Side-chain requirements of a minibinder for a Mycena venus lectin domain

The target, a ricin B lectin domain-containing protein from Mycena venus, was represented by the sequence: MILSDFQGNILDNSFANPKFPPIANNAVIGQSPNSPPTGTGQQWMWRTANATLGTLSIQNAVNGVWLSYPGATNPDQLSSFVGATTQLSQSQALAFRLFCSDTENSTYIAERESGFMLTSWPAEIGSPTTPVTYDGGALRPEQLWTFEYQPSA

The starting design was a minibinder of 74 residues: LERYKIEIKRWSSGAIVITVSRNGQTLLFYVPPGVTEEEKKEIMRALKRIFKENNIRYVDGLISLLREIDRRRR

Structure prediction before any mutation:
């Protein structure tokens, strides 16, 4: 799937190059759409984290790294200033709950323990990239992600 | 001592984007526009905590980073 933010940027594993080994603790950002986004670091997969609790992890489709956080603990109030990162295993991945919105194929993505939400910040004018962090849930447009499933390539 | 590269970008909104990199690994930090003095202290705490947890011991440009975060009053 592709995860689009409020400004049309795509959740992107900024170093998803199949020529290189996957890297832990590497930045995940919002990025202008690739042409196409599929087969790039902009393609992700939902993975069951805990079926009983209804939680999901988010895995990159190119190199198998997991959407996570560079801290030793789950996100907290300081995480608003700290960019999302990769981790190499699902045990190091964050687990999320999805909160559907009124808009089809749109969701808030909240970290299971803290409730802090995946947040894409307004980009600089003309910038192809924006920071993505875990900020306190206020159900803002910056925390609403539109997802679109892509055919297998 | 491992040497990390810091890049600091000040956006026209007043936001600051901080990139810390070494050997292809990148960590990113974000300072929203209009942060309070208390929030600046929290940002510094977050940087120090994440640096420690990721074994980032010495960073060229740390003083420049602190100045850039504080610069709004100047």
């Amino acid at each position: 799937m592709i995860l689009s933010d409020f400004q049309g940027n795509i959740l992107d594993n900024s170093f998803a190059n199949p020529k290189f080994p996957p890297i832990a603790n590497n930045a995940v950002i919002g990025q202008s759409p690739n042409s196409p986004p599929t087969g790039t670091g902009q393609q992700w997969m939902w993975r069951t984290a805990n079926a009983t609790l209804g939680t999901l992890s988010i895995q990159n489709a190119v190199n198998g790294v997991w959407l996570s956080y560079p801290g030793a603990t789950n996100p907290d109030q300081l995480s608003s200033f700290v960019g999302a990162t990769t981790q190499l295993s699902q045990s190091q991945a964050l687990a999320f709950r999805l909160f559907c919105s009124d808009t089809e194929n749109s969701t808030y993505i909240a970290e299971r323990e803290s409730g802090f939400m995946l947040t894409s910040w307004p980009a600089e004018i003309g910038s192809p990239t924006t920071p993505v962090t875990y900020d306190g849930g206020a159900l803002r447009p910056e925390q609403l992600w539109t997802f679109e499933y892509q055919p297998s390539a | 001592l491992e040497r990390y590269k810091i890049e600091i970008k000040r956006w026209s909104s007043g936001a600051i984007v901080i990139t810390v990199s070494r050997n292809g690994q990148t960590l990113l930090f974000y300072v929203p526009p209009g942060v309070t003095e208390e929030e600046k202290k929290e940002i510094m705490r977050a940087l120090k905590r994440i640096f420690k947890e990721n074994n980032i011991r010495y960073v060229d440009g740390l003083i420049s980073l602190l100045r850039e975060i504080d610069r709004r009053r100047r």

All structures were computer models, and every effect on binding was predicted from them rather than measured.

The site lay mainly on target loops. In the binder's third strand, Thr26, Leu28 and Tyr30 formed backbone hydrogen bonds with target Ala27, Gly83 and Phe81, respectively. Binder Trp11 and Ser12 met the target loop around Glu124, while the binder's first helix lay against target Leu78, Phe81 and Val82. Below, residues belong to the binder unless assigned to the target, and the parent is the best design at that point.

Following leucine in place of both Thr26 and Glu39, and tyrosine in place of Asn54, the binder was predicted to bind more weakly. The leucines added packing against target Phe15 and Phe81, but Tyr54 lost the asparagine's hydrogen bond to the backbone of target Pro70, and Leu27 left target Asn25. These losses may have outweighed the new hydrophobic contacts.

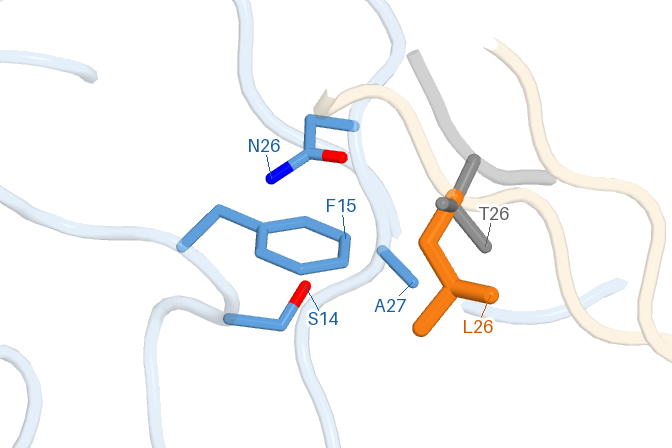
Leucine (orange) in place of Thr26 (gray), with target Phe15, Asn26 and Ala27 (blue). These views use one predicted model apiece and draw its polar contacts as dashes; the discussion ignores those that don't recur across predictions.

Histidine in place of Gly24, tryptophan in place of Phe29 and arginine in place of Glu39 brought a computed loss in binding. His24 reached target Phe20, Trp29 stayed on target Val82, and Arg39 met target Phe81. Leu28 exchanged target Pro131 for Ala27, hinting that the larger side chains disturbed the third strand.

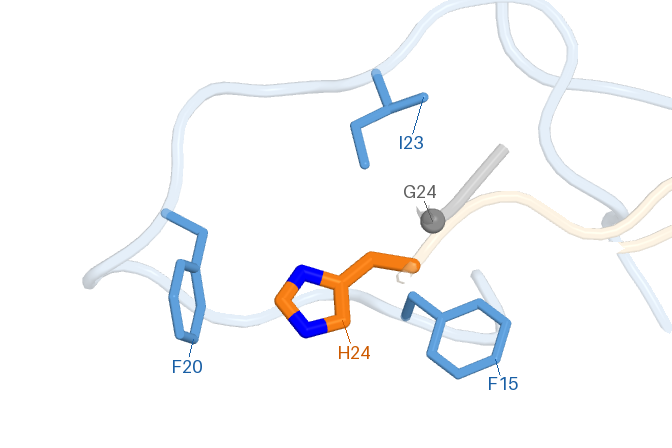
Histidine in place of Gly24, with target Phe15, Phe20 and Ile23.

Aspartate in place of Glu53, in the first helix, left predicted affinity about unchanged. The shorter acid gave up packing against target Gly71 and Ala72 and a hydrogen bond to the latter's backbone, so these contacts probably contributed little.

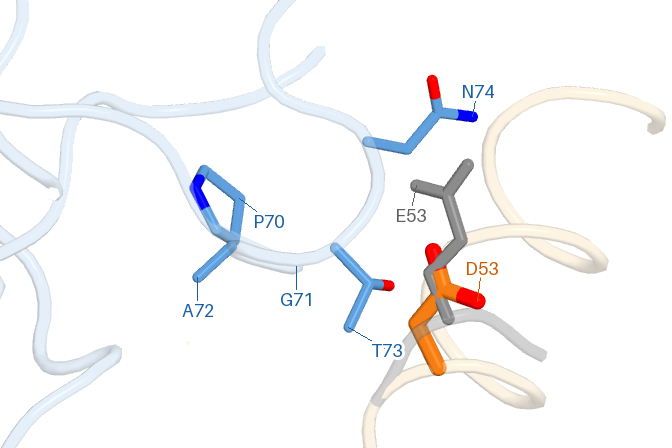
Aspartate in place of Glu53, with target Gly71, Ala72 and Thr73.

With alanine in place of Gly24, the modelled binder held on about as tightly as the parent. The methyl group added to this loop rested on target Phe15 without evident benefit, and the starting design remained the parent.

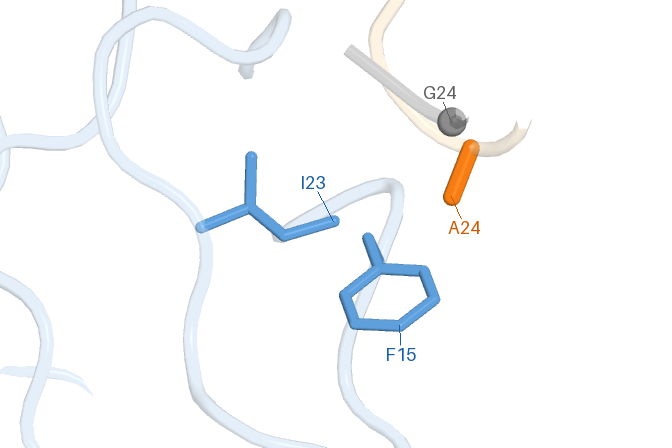
Alanine in place of Gly24, with target Phe15 and Ile23.

Leucine in place of Tyr30 was predicted to weaken binding. It preserved the backbone bond to target Phe81 and contact with target Trp121, but both it and Leu28 lost target Pro131. An aromatic ring, which stacks well against proline, seemed better able to span this surface.

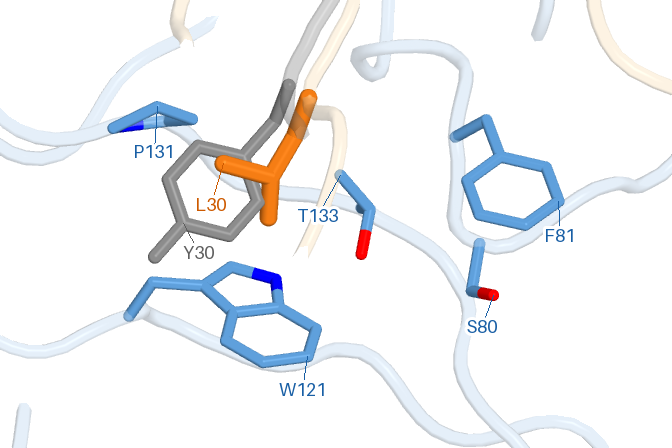
Leucine in place of Tyr30, with target Phe81, Trp121 and Pro131.

Methionine in place of Glu42 produced a computed gain in binding and gave a new parent. From the first helix, glutamate had touched only target Leu78, whereas methionine also reached target Gln77 and Phe81. A flexible, uncharged side chain plausibly suited this largely hydrophobic patch better.

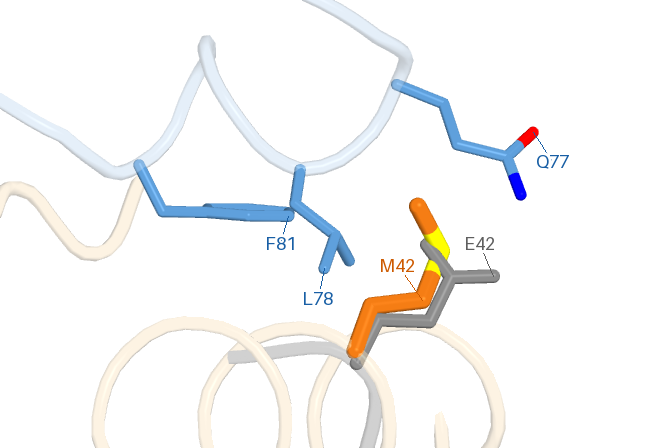
Methionine in place of Glu42, with target Gln77, Leu78 and Phe81.

Arginine in place of Trp11, glutamate in place of Lys41 and valine in place of Arg67 greatly lowered predicted affinity. In the first strand, Arg11 traded packing against target Ala123 and Pro131 for hydrogen bonds to the backbone of target Pro122 and Thr129 and a salt bridge with target Glu124. Helical positions 41 and 67 had no stable target contact before or after. Met42 lost target Gln77 and Leu78, so a loosened first helix may have contributed, although no single mutation could be blamed.

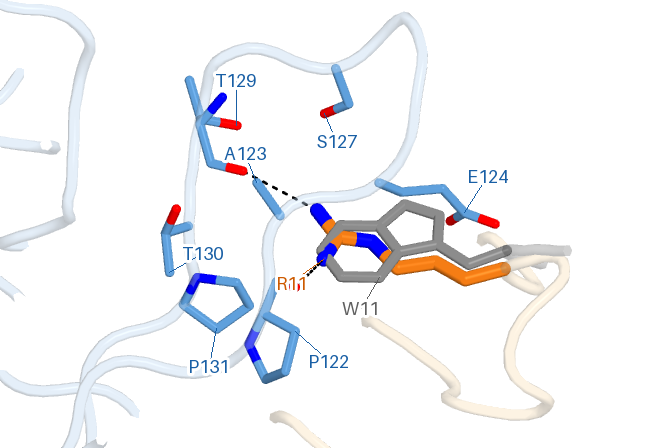
Arginine in place of Trp11, with target Pro122, Glu124 and Thr129.

With glutamate in place of Lys9, the binder was expected to hold on about as tightly as the parent, which was retained. Neither side chain at this first-strand position engaged the target consistently.

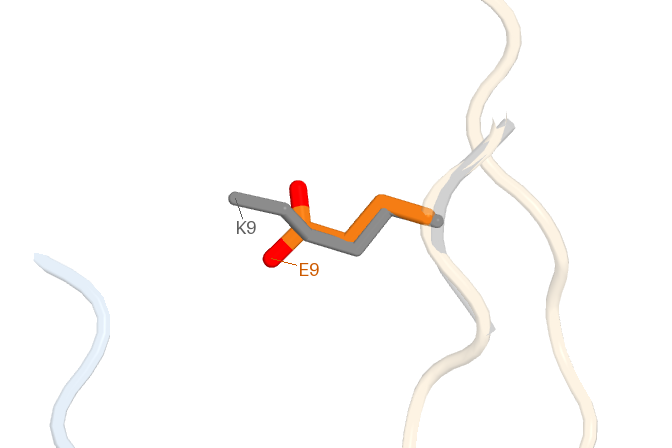
Glutamate in place of Lys9, with no target residue near enough to draw.

Following glutamate in place of Lys9, arginine in place of Trp11 and aspartate in place of Tyr58, the binder was predicted to bind more strongly. It shifted on the target, and Glu9 formed a hydrogen bond to target Ser127. Arg11 bonded to the backbone of target Pro122 and Thr129, this time retaining contact with target Pro131, while Asp58 in the second helix made no lasting contact. Arginine's several hydrogen-bond donors suit exposed loop carbonyls, but its contribution was not isolated. All three mutations joined Met42 in the new parent.

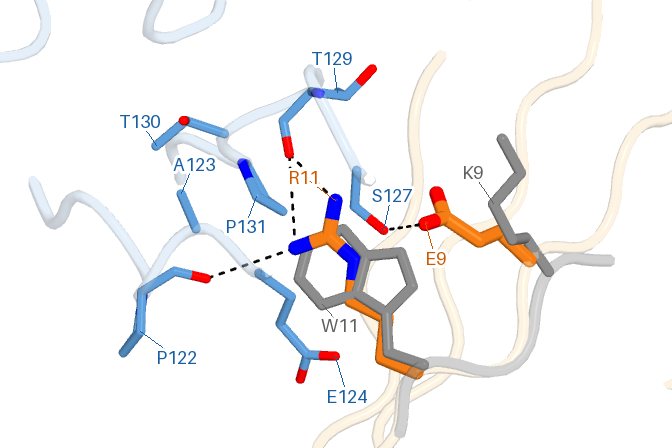
Arginine in place of Trp11 and glutamate in place of Lys9, with target Pro122, Ser127, Thr129 and Pro131.

Histidine in place of Glu9 made no appreciable difference to computed binding. The hydrogen bond to target Ser127 disappeared, suggesting that it was dispensable.

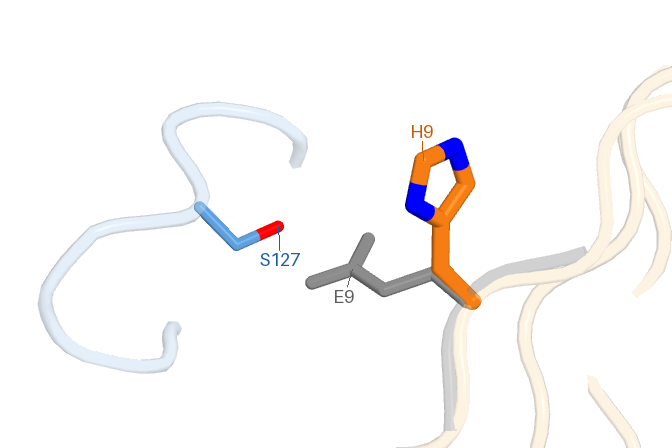
Histidine in place of Glu9, with target Ser127.

Histidine in place of Ser12, leucine in place of Thr26 and serine in place of Arg74 lowered predicted affinity. His12 kept the loop's backbone bond to target Glu124 but lost the side-chain bond, while Leu26 reproduced the threonine's contacts. In the parent, the terminal Arg74 had bonded to target Ser80, lain against target Phe116 and paired with target Asp135. Serine did none of this, making the losses at positions 12 and 74 a plausible explanation.

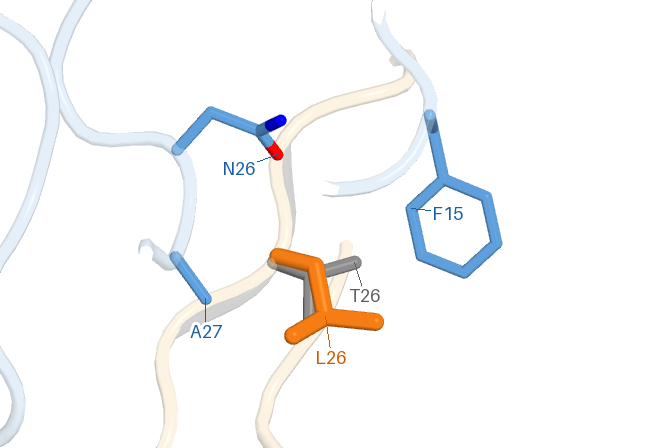
Leucine in place of Thr26, with target Phe15, Asn26 and Ala27.

With isoleucine in place of Val17, phenylalanine in place of Leu27 and lysine in place of Ile63, the modelled binder held on far more loosely than the parent. The strand residues Ile17 and Phe27 gained packing against target Pro131 and Pro70, respectively, but Lys63 lost the isoleucine's glancing contact with target Pro70 and Val82. The binder moved, and Thr26 lost its backbone bond to target Asn26 while gaining one to target Asn25. Added bulk, or a charge near a nonpolar surface, may have spoiled the fit.

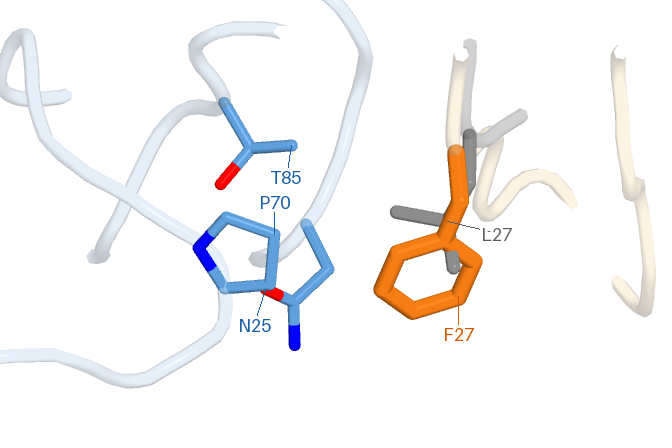
Phenylalanine in place of Leu27, with target Asn25, Pro70 and Thr85.

Following glutamine in place of Glu9, the binder was predicted to bind about as strongly as before. The amide kept the hydrogen bond to target Ser127, so the negative charge appeared unnecessary.

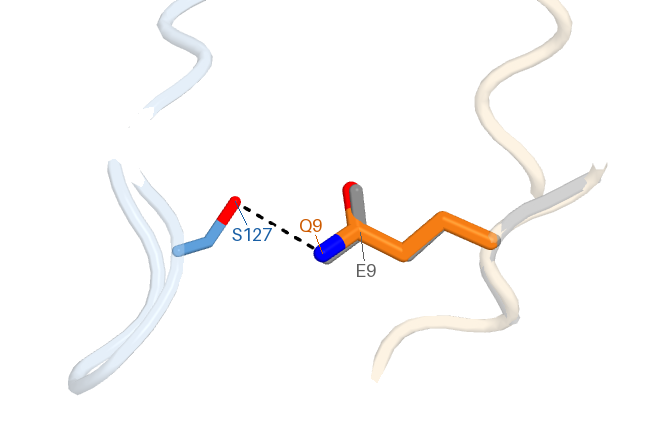
Glutamine in place of Glu9, with target Ser127.

Aspartate in place of Arg11 caused a large computed loss in binding. The binder could not be placed reliably, leaving its contacts uncertain. A short carboxylate cannot donate the hydrogen bonds that arginine made to target Pro122 and Thr129, and it might also have been repelled by target Glu124.

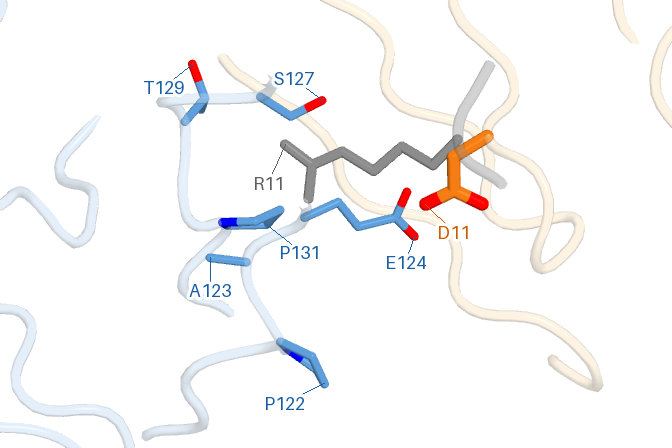
Aspartate in place of Arg11, overlaid on the parent's pose, with target Pro122, Glu124 and Thr129.

Lysine in place of Glu9 kept predicted affinity about the same. Restoring the original residue removed the bond to target Ser127, again suggesting a tolerant position. The parent, with Glu9, stayed unchanged.

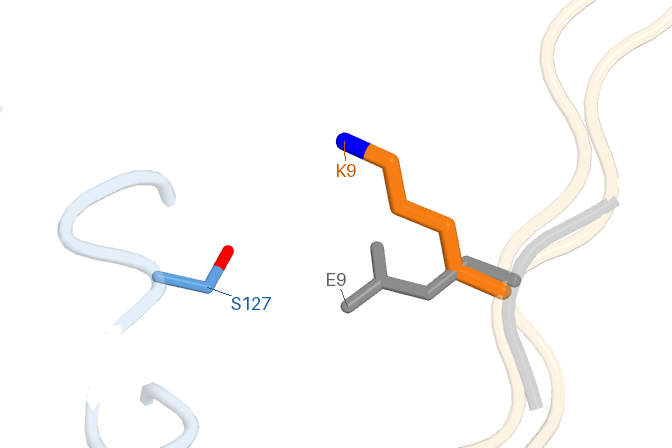
Lysine in place of Glu9, with target Ser127.

With leucine in place of Asp70, the binder was expected to hold on more loosely than the parent. From the second helix, aspartate had formed hydrogen bonds with target Ser79 and Ser80, including the latter's backbone, and touched target Phe81. Leucine, whose side chain cannot form such bonds, had no persistent contact, and the binder settled differently.

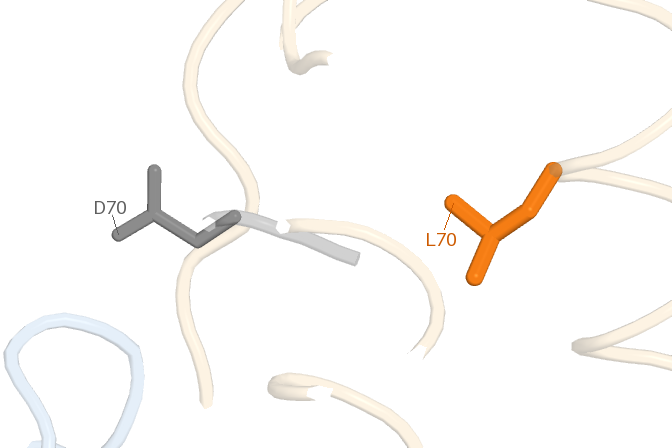
Leucine in place of Asp70, with the parent overlaid on the new pose and no target residue near enough to draw.

Following valine in place of Arg67, the binder was predicted to bind more strongly, and this design became the parent. Valine gave up a hydrogen bond to the backbone of target Asp76 but still lay against target Gln77 and Ser79. A compact side chain may have provided that packing with less loss of conformational freedom. The same mutation had appeared in a much poorer design, where it had different companions and no stable target contact.

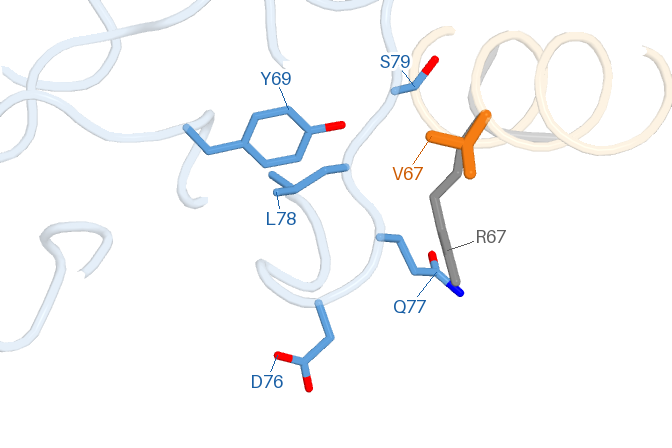
Valine in place of Arg67, with target Asp76, Gln77 and Ser79.

Tyrosine in place of Asp70 brought a large computed loss in binding. The ring contacted target Ser79, Ser80, Phe81 and Phe116, but the hydrogen bonds to both serines vanished. Arg73 also left target Phe81, and Arg74 lost its salt bridge to target Asp135. Together with the leucine result, this suggested that the position needed a small hydrogen-bond acceptor.

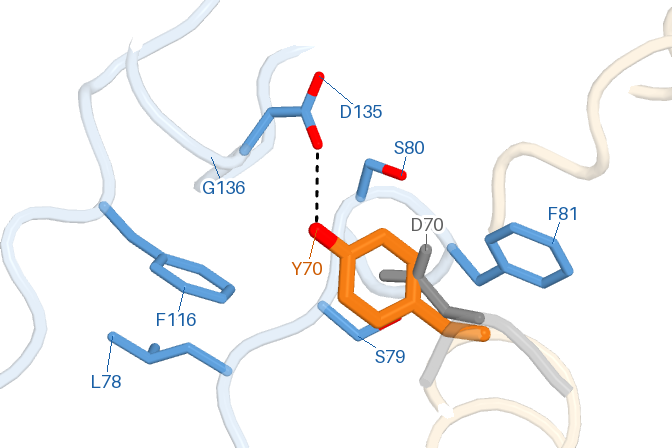
Tyrosine in place of Asp70, with target Ser79, Ser80, Phe81, Phe116 and Asp135.

The best design overall carried Glu9, Arg11, Met42, Asp58 and Val67. Its interface was modelled with confidence, and its predicted binding was far better than that of the starting design. Its sequence was: LERYKIEIERRSSGAIVITVSRNGQTLLFYVPPGVTEEEKKMIMRALKRIFKENNIRDVDGLISLLVEIDRRRR

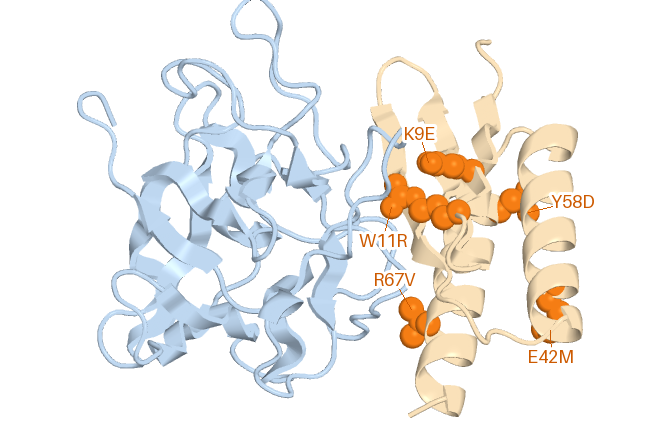
The final complex, with the target pale blue, the binder pale orange and side chains that differ from the start as orange spheres.

Overall, the predictions favored a strand that bonded through the backbone at positions 26, 28 and 30 to target Ala27, Gly83 and Phe81, with an aromatic residue at 30 covering target Trp121 and Pro131. At the target loop around Glu124, the best design presented hydrogen-bond donors, Arg11 and Ser12. Along the second helix and terminus, the predictions favored a compact valine at 67, aspartate at 70 for target Ser79 and Ser80, and probably arginine at 74 for target Asp135. Pro32, Val35, Leu66 and Ile69 gave target Phe81 nonpolar surroundings. Methionine at 42 helped when introduced, although the first helix was absent from the final interface.

Position 9 tolerated acidic, basic and neutral residues. The predictions disfavored an acid at 11, leucine at 30 and bulky hydrophobic residues at 70, and extra packing did not make up for losing the hydrogen bonds to target Ser79 and Ser80.